# Editing a minibinder against a Marinobacter DUF4019 protein

The target was a DUF4019 domain-containing protein from Marinobacter.

Target sequence: MGRYTTILAGLTASLLSLTVCADSLPDRMAISEKTQAFMSAARSGDIAGAYERLKPVLGVEASPYEESARNAVAYFKRVTDKVGEPIAVSRVRTDVIAEDFTREIWLEKFEAAAIAWTFTFYQPHRNGWKLVGISYSTELDDLYQPLTAPD

Starting binder: QDDDDSIRPVVSVDLFLSPDGGPLAVPVQYESDDPEDARDFRRRSRRIQRAFLRAARGVDDPEELRRAFERFYERMSRLLRRAERQ

Folding the sequences together gives this model.
Amino acid sequence: MGRYTTILAGLTASLLSLTVCADSLPDRMAISEKTQAFMSAARSGDIAGAYERLKPVLGVEASPYEESARNAVAYFKRVTDKVGEPIAVSRVRTDVIAEDFTREIWLEKFEAAAIAWTFTFYQPHRNGWKLVGISYSTELDDLYQPLTAPD
Amino acid sequence: QDDDDSIRPVVSVDLFLSPDGGPLAVPVQYESDDPEDARDFRRRSRRIQRAFLRAARGVDDPEELRRAFERFYERMSRLLRRAERQ
Repeated sequence: MGRYTTILAGLTASLLSLTVCADSLPDRMAISEKTQAFMSAARSGDIAGAYERLKPVLGVEASPYEESARNAVAYFKRVTDKVGEPIAVSRVRTDVIAEDFTREIWLEKFEAAAIAWTFTFYQPHRNGWKLVGISYSTELDDLYQPLTAPD
Repeated sequence: QDDDDSIRPVVSVDLFLSPDGGPLAVPVQYESDDPEDARDFRRRSRRIQRAFLRAARGVDDPEELRRAFERFYERMSRLLRRAERQ
């Protein structure tokens, strides 16, 4: 029976963050091309490769993004074991939130299931779009309502 | 076993970063065997995300935007911890 010293390691801000010169995207057409490349890889069942397609345009350290990729790989492996490979992907909607955010919503279709993907991009200055959010969900109600619902 | 014919409900949460590219991402994936639980988590996370977008709209000051990101992280972390305890 082992004893462990409980250490509440407060998260010390990593001042050793590597300064990575991440690419940025000049416009929404370039965003659309990158999300298309992501979803094409996902359609082929290559979730890890899909995440690699967007890695160059991250605005975060790679480690958290890689953890997200591993989580997705594990989840989608279980999905394909149950319902088979994806049969189609489609861009459902592009939402512009002020001048600062672009969100693309995609549908990934399986024979007996569907999963929505959402990509959020932010530009702190013009022509500098970076990926700031990626998510997937079995909750599809959001496909019927724009995120930019009136104030 | 109980879900042999269907995929397990999931909600992953968007990665969010500080405007200066600091390490503020929170890789969150929430799975549940109960679709209503997944729906509730999504609803709560959307409320937190909308609050962030509202706070970030039109903000030019990087430090103000960074504070909005930090508040978002705190609220999402609390939501996840609550959900995992259930």

Every structure and outcome here is a computed prediction, and no affinity was measured.

## Step 1: P27->N

Upon P27->N, the complex was predicted to form far more readily. On the binder's second strand, proline had only packed against target P64, E67 and S68. Asparagine still touched E67 and added hydrogen bonds to S68 and the P64 backbone, so a small amide probably suited this polar surface. Elsewhere, binder D14 and L53 gained packing and R39 lost some. This variant became the incumbent.

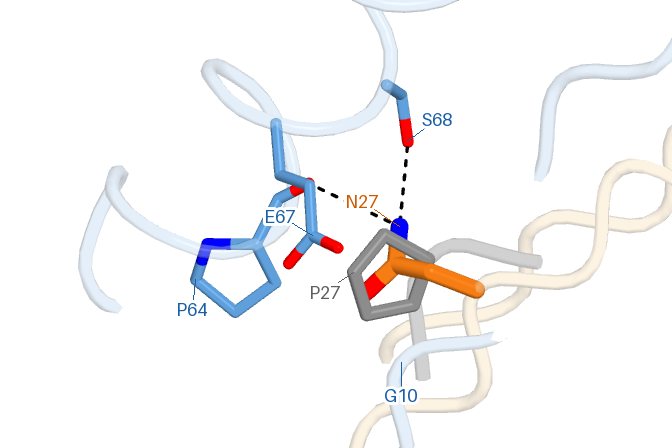
P27->N beside target P64, E67 and S68, with the old side chain gray, the new one orange and target residues blue. Throughout, dashed lines are the polar contacts of just the one model drawn; the text follows the consensus of the predictions, so the two can differ.

## Step 2: R8->Q, P9->V, A38->M

In the model, these edits rendered the binder far less sticky toward the target. Binder loop residue R8 had packed on target Y4 and made a backbone hydrogen bond to Y75, while P9 grazed T138 and E139. A38, on the binder's first helix, had rested on target E139. No reliable complex emerged, leaving the cause unresolved.

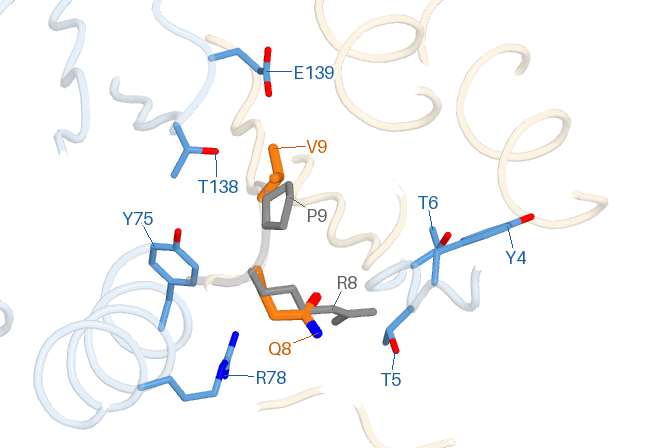
R8->Q and P9->V with target Y4, Y75, T138 and E139.

## Step 3: E31->P, R46->M, L53->F

Swapping in these residues left a much weaker predicted binder, with no dependable placement. Binder E31 had formed a salt bridge with target R78, R46 had formed one with D142, and L53 had packed on I97, F101 and L147. Lost charges, a proline in a strand or a bulkier ring could each have contributed.

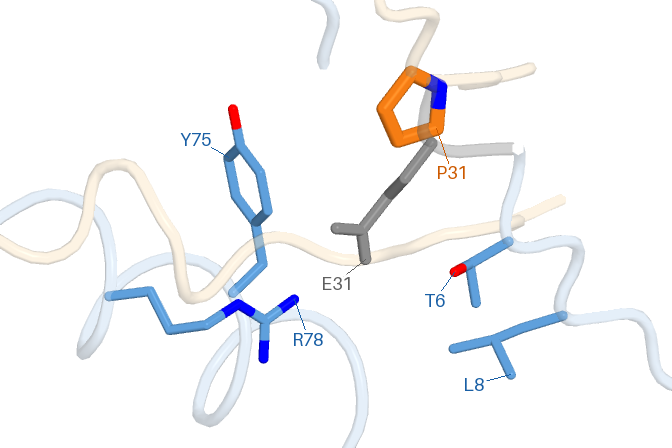
E31->P laid onto the incumbent's pose, with target Y75 and R78.

## Step 4: Q29->L

Following Q29->L, the binder was expected to bind far less tightly. The glutamine, on its second strand, had hydrogen-bonded to target Y136, whereas leucine could only pack there. The binder shifted, and its N27 lost the bond to target S68. The polar link to Y136 probably helped position the strand.

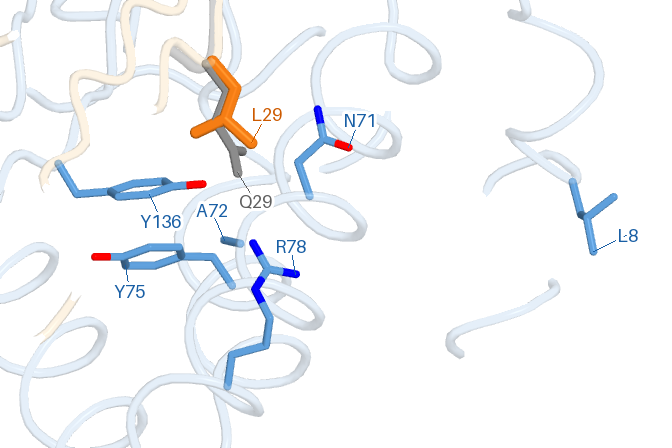
Q29->L with target N71, Y75 and Y136.

## Step 5: S12->A

Variant S12->A was predicted to be strongly affinity-lowering and had no trustworthy bound structure. S12, on the binder's first strand, had packed on target Y136 and paired with it backbone to backbone. Alanine can make the same backbone bonds, so those contacts did not explain the result.

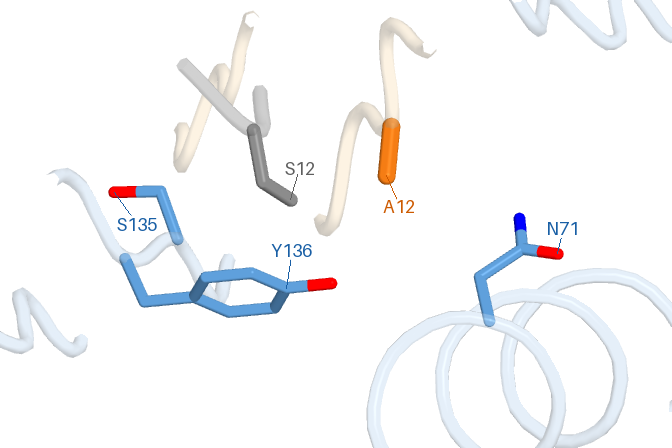
S12->A laid onto the incumbent's pose, with target S135 and Y136.

## Step 6: Y73->H

Y73->H left the binder's modelled hold far looser than the incumbent's. The tyrosine, on the binder's second helix, had packed only on target L11. Histidine is smaller and more polar, but that lone contact hardly explained why the variant could not be placed with confidence.

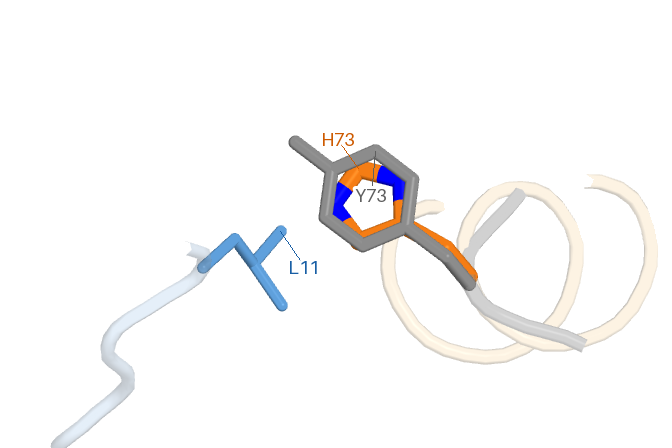
Y73->H laid onto the incumbent's pose, with target L11.

## Step 7: I7->R

Upon I7->R, the complex was predicted to form far less readily, and no convincing arrangement appeared. From the binder's N-terminal loop, isoleucine had packed against target V79, V83, A113, I115 and T138. This largely hydrophobic pocket would probably accommodate a long, charged side chain poorly.

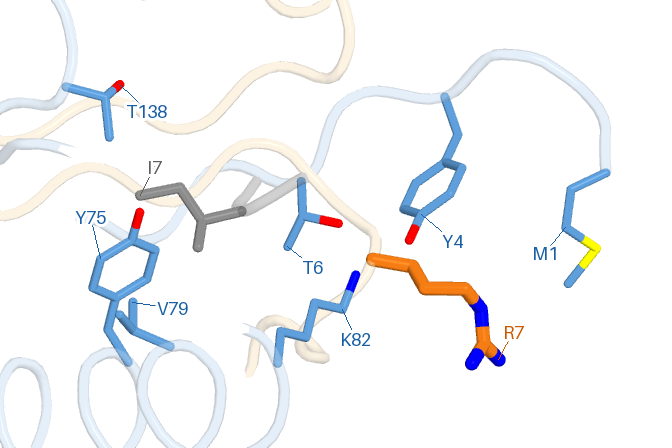
I7->R laid onto the incumbent's pose, with target V79, K82 and T138.

## Step 8: D14->Y

D14->Y made the binder much less sticky in the prediction, leaving its position uncertain. On the binder's first strand, aspartate had hydrogen-bonded to target S68 while its backbone paired with I134. A bulky tyrosine may have broken the former bond and crowded the strand pairing.

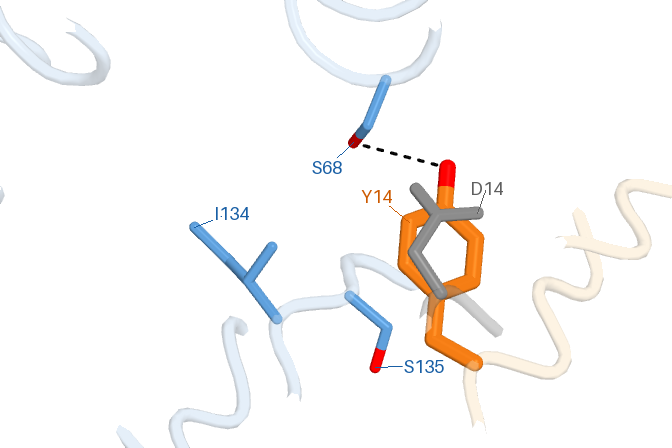
D14->Y with target S68, I134 and S135.

## Step 9: E31->D, S32->A, A38->Q

Swapping in this trio gave a far weaker computed binder and no reliable complex. Binder E31 had lain on target Y75 and reached R78, S32 had brushed Y4, and A38 had touched E139. Aspartate kept the charge but may have been too short for the salt bridge. Enlarging A38, which also happened in step 2, was another possible cause.

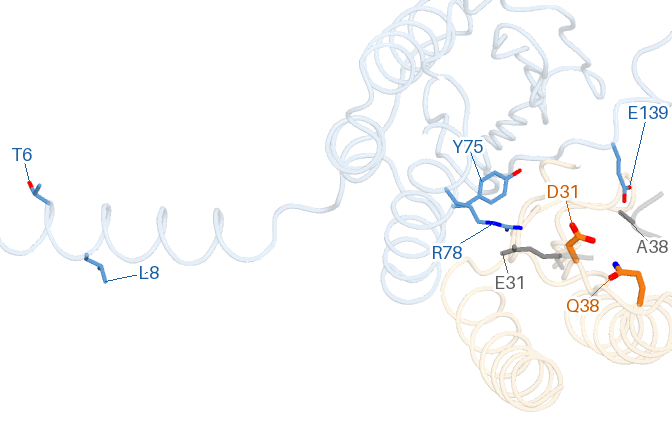
E31->D and A38->Q with target Y75, R78 and E139.

## Step 10: R46->E, R57->A, E84->Q

Following these edits, the binder was predicted to bind more tightly. On its first helix, R46 had formed a salt bridge with target D142. E46 paired with target R103 instead, though it sat near the like charge of D142. In the binder's following loop, A57 packed on target F101, where arginine had touched I97 and A98. Binder E84 had contacted target I7, but Q84 found no lasting partner.

The new salt bridge and nonpolar contact were both plausible contributors, though neither was isolated. All three edits joined N27 in the new incumbent.

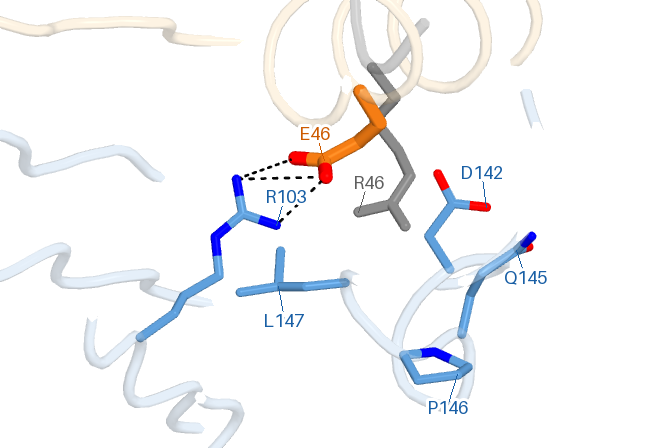
R46->E with target R103, D142 and L147.

## Step 11: Y73->H

On the new incumbent, Y73->H was classed as sharply affinity-lowering in the prediction, again without a credible complex. Binder Y73 had no persistent target contact in this background. An effect on the binder's own fold was possible, but the interface offered no explanation.

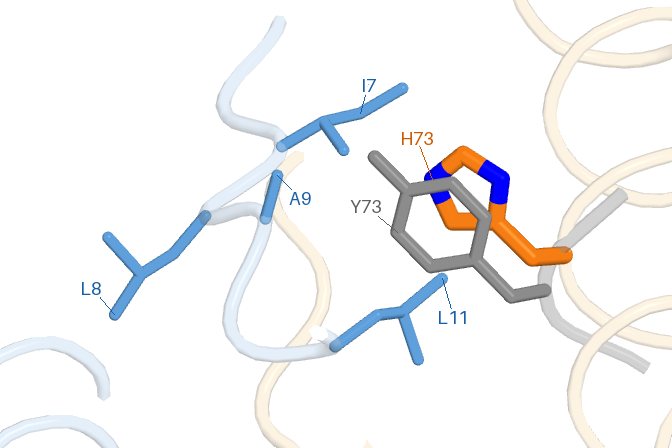
Y73->H laid onto the incumbent's pose, with target I7, L8, A9 and L11.

## Step 12: S18->Y, N27->H, R39->H

These edits left the predicted hold looser. Binder S18 had skimmed target G59 and V60, and tyrosine packed on V60 and bonded to the E61 backbone. Binder H27 hydrogen-bonded to target S68 and N71 but gave up the P64 backbone. Binder H39 reduced a salt bridge with target D141 to a hydrogen bond, and F16 lost its packing on target V60. The new contacts apparently did not repay these losses.

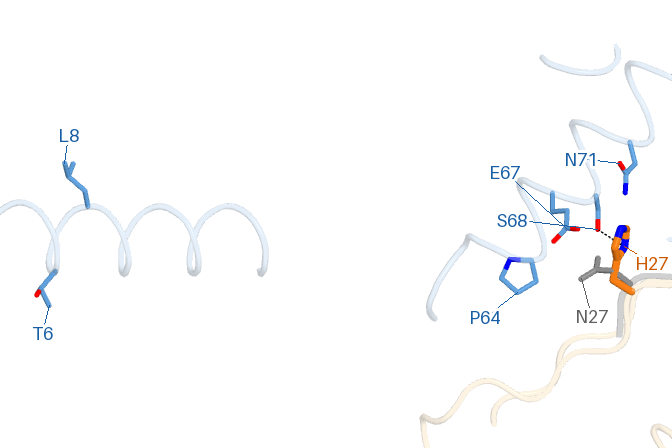
N27->H with target P64, E67, S68 and N71.

## Step 13: P23->Q

Upon P23->Q, the modelled complex formed about as readily, so the incumbent stayed. This binder loop proline had made no steady contact. Glutamine reached target V60, E61 and P64 and hydrogen-bonded to the E61 backbone, while binder R50 gained a salt bridge with target D151. Exposed contacts like these may gain little over contact with water.

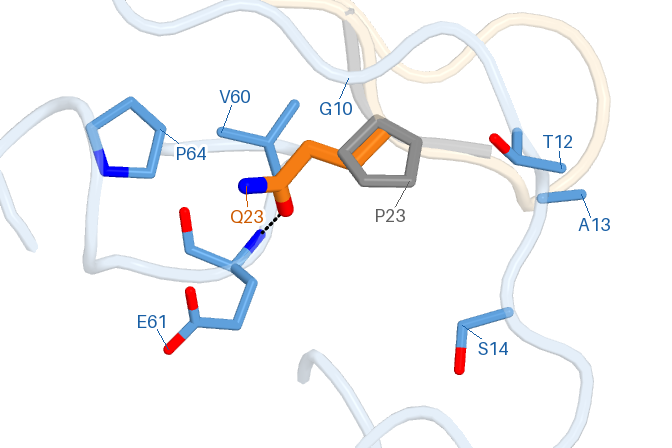
P23->Q with target V60, E61 and P64.

## Step 14: L24->I, E46->R, S77->E

Together, these edits rendered the binder less sticky in the model. Binder positions 24 and 77 had no stable target contact before or after. R46 recovered the salt bridge with target D142 and reached Q145, P146 and L147, but gave up R103. The binder shifted, and its A57 left target F101. This fitted a preference for glutamate at 46, though the accompanying edits prevented a clean comparison.

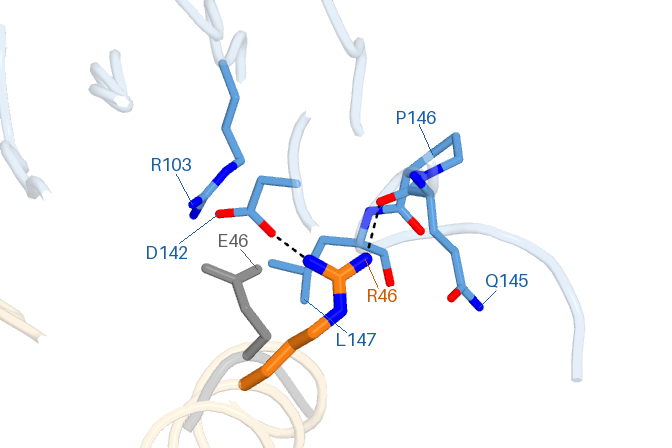
E46->R with target R103, D142, Q145, P146 and L147.

## Step 15: P23->Q, S32->T, Y73->H

Swapping in these residues left a predicted binder about as good as the incumbent, which was retained. Binder Q23 again packed on target V60 and E61, while positions 32 and 73 had no sustained contact either way. H73 was tolerated here despite its large penalties alone. The contacts did not explain the difference, which argued against a strict need for tyrosine.

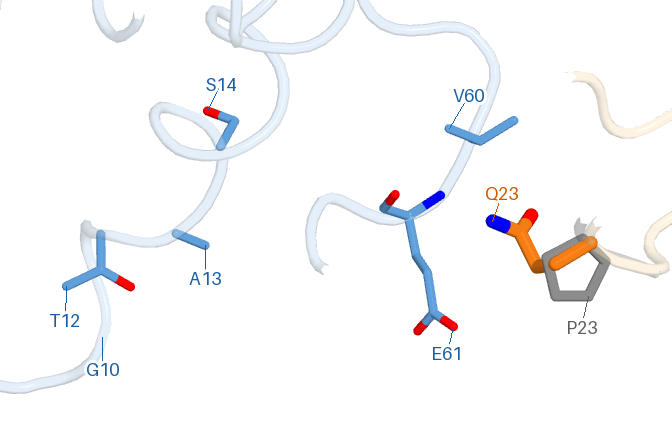
P23->Q with target V60 and E61.

## Step 16: R8->P, S32->T, R42->A

Following these edits, the binder was expected to bind about as tightly, and the incumbent stood. Binder P8 kept the backbone hydrogen bond to target Y75 and added packing on K82, while T32 grazed Y4. Binder A42 still touched target E139 but lacked arginine's salt bridge with D142. Neither arginine seemed essential, although new contacts, including binder I7 on target F110, may have compensated.

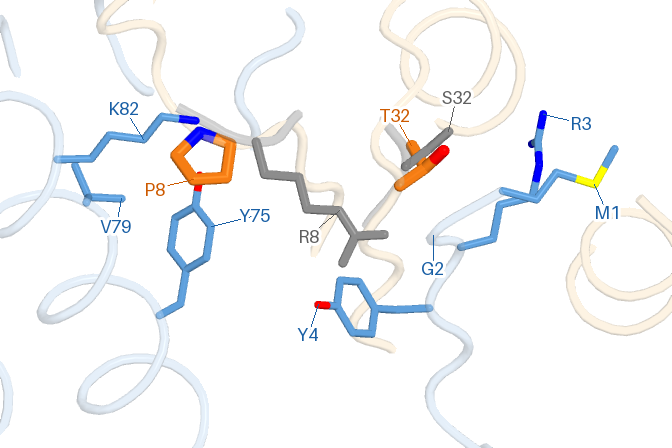
R8->P and S32->T with target Y4, Y75 and K82.

## Step 17: S12->A

Variant S12->A was computed to be affinity-lowering on this incumbent too, though less severely than in step 5. Alanine kept both the packing and the backbone pairing with target Y136. Farther away, binder Q49 lost its hydrogen bond to target R103, and binder E46 its packing on target D142. Both tests favored serine, but the local contacts did not show why.

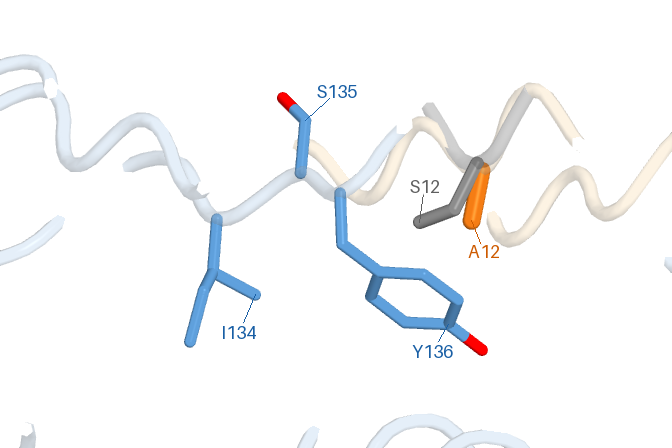
S12->A with target I134, S135 and Y136.

## Step 18: L24->P, R47->E, E70->I

These edits left the predicted hold far looser, with no well-defined complex. Binder R47 had packed on target D151, so glutamate may have been repelled. Binder L24 and E70 had no steady target contacts, though proline at 24 could have distorted the second strand. No single edit could be blamed.

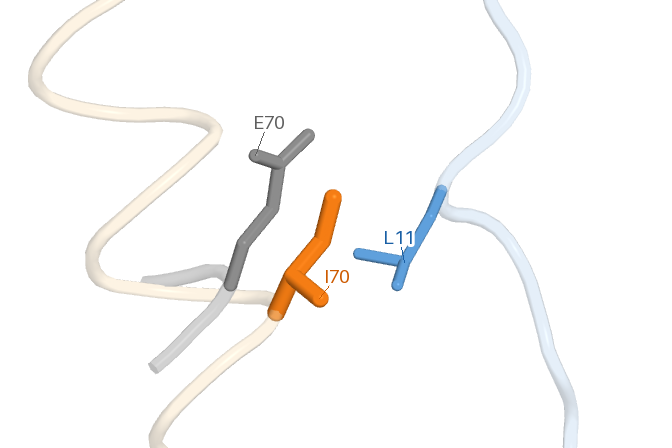
E70->I laid onto the incumbent's pose, with target L11.

## The resulting design

The best design was the incumbent from step 10, carrying P27->N, R46->E, R57->A and E84->Q. It was predicted to bind far better than the starting binder, with a confidently modelled interface.

Final binder: QDDDDSIRPVVSVDLFLSPDGGPLAVNVQYESDDPEDARDFRRRSERIQRAFLRAAAGVDDPEELRRAFERFYERMSRLLRRAQRQ

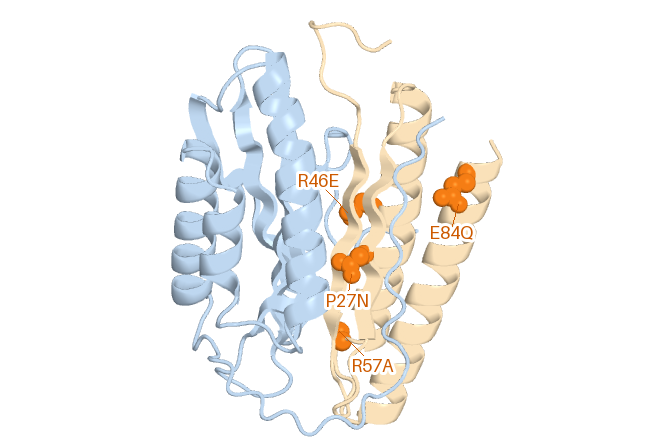
The final complex, with the target pale blue, the binder pale orange and the side chains that differ from the start as orange spheres.

## What the target wanted from a binder

The predictions favored a binder strand paired with the target's sheet, joining binder V10, S12, D14 and F16 to target T138, Y136, I134 and V132, respectively. Hydrophobic side chains flanked this pairing: binder I7 filled the pocket around target V79, V83 and I115, and F16 packed among V60, P64 and Y65. Between them, small polar residues were preferred, with serine at 12 and aspartate at 14.

On the binder's second strand, the predictions favored amides: N27 against the target's P64 backbone and Q29 against Y136. Binder E31 reached target R78, although it was never changed alone. Along the binder's first helix, the preferred arrangement placed E46 and Q49 at target R103, R39 and R54 at the acidic D141 and D151, and nonpolar L53, A56 and neighboring A57 on F101. Support for E46 and A57 came only from combined edits.

The single edits to avoid were arginine at binder position 7, alanine at 12, tyrosine at 14 and leucine at 29. Histidine at 73 was risky but depended on context. Extra contacts from position 23 brought no predicted gain, and positions 8, 32 and 42 tolerated change in at least one combination.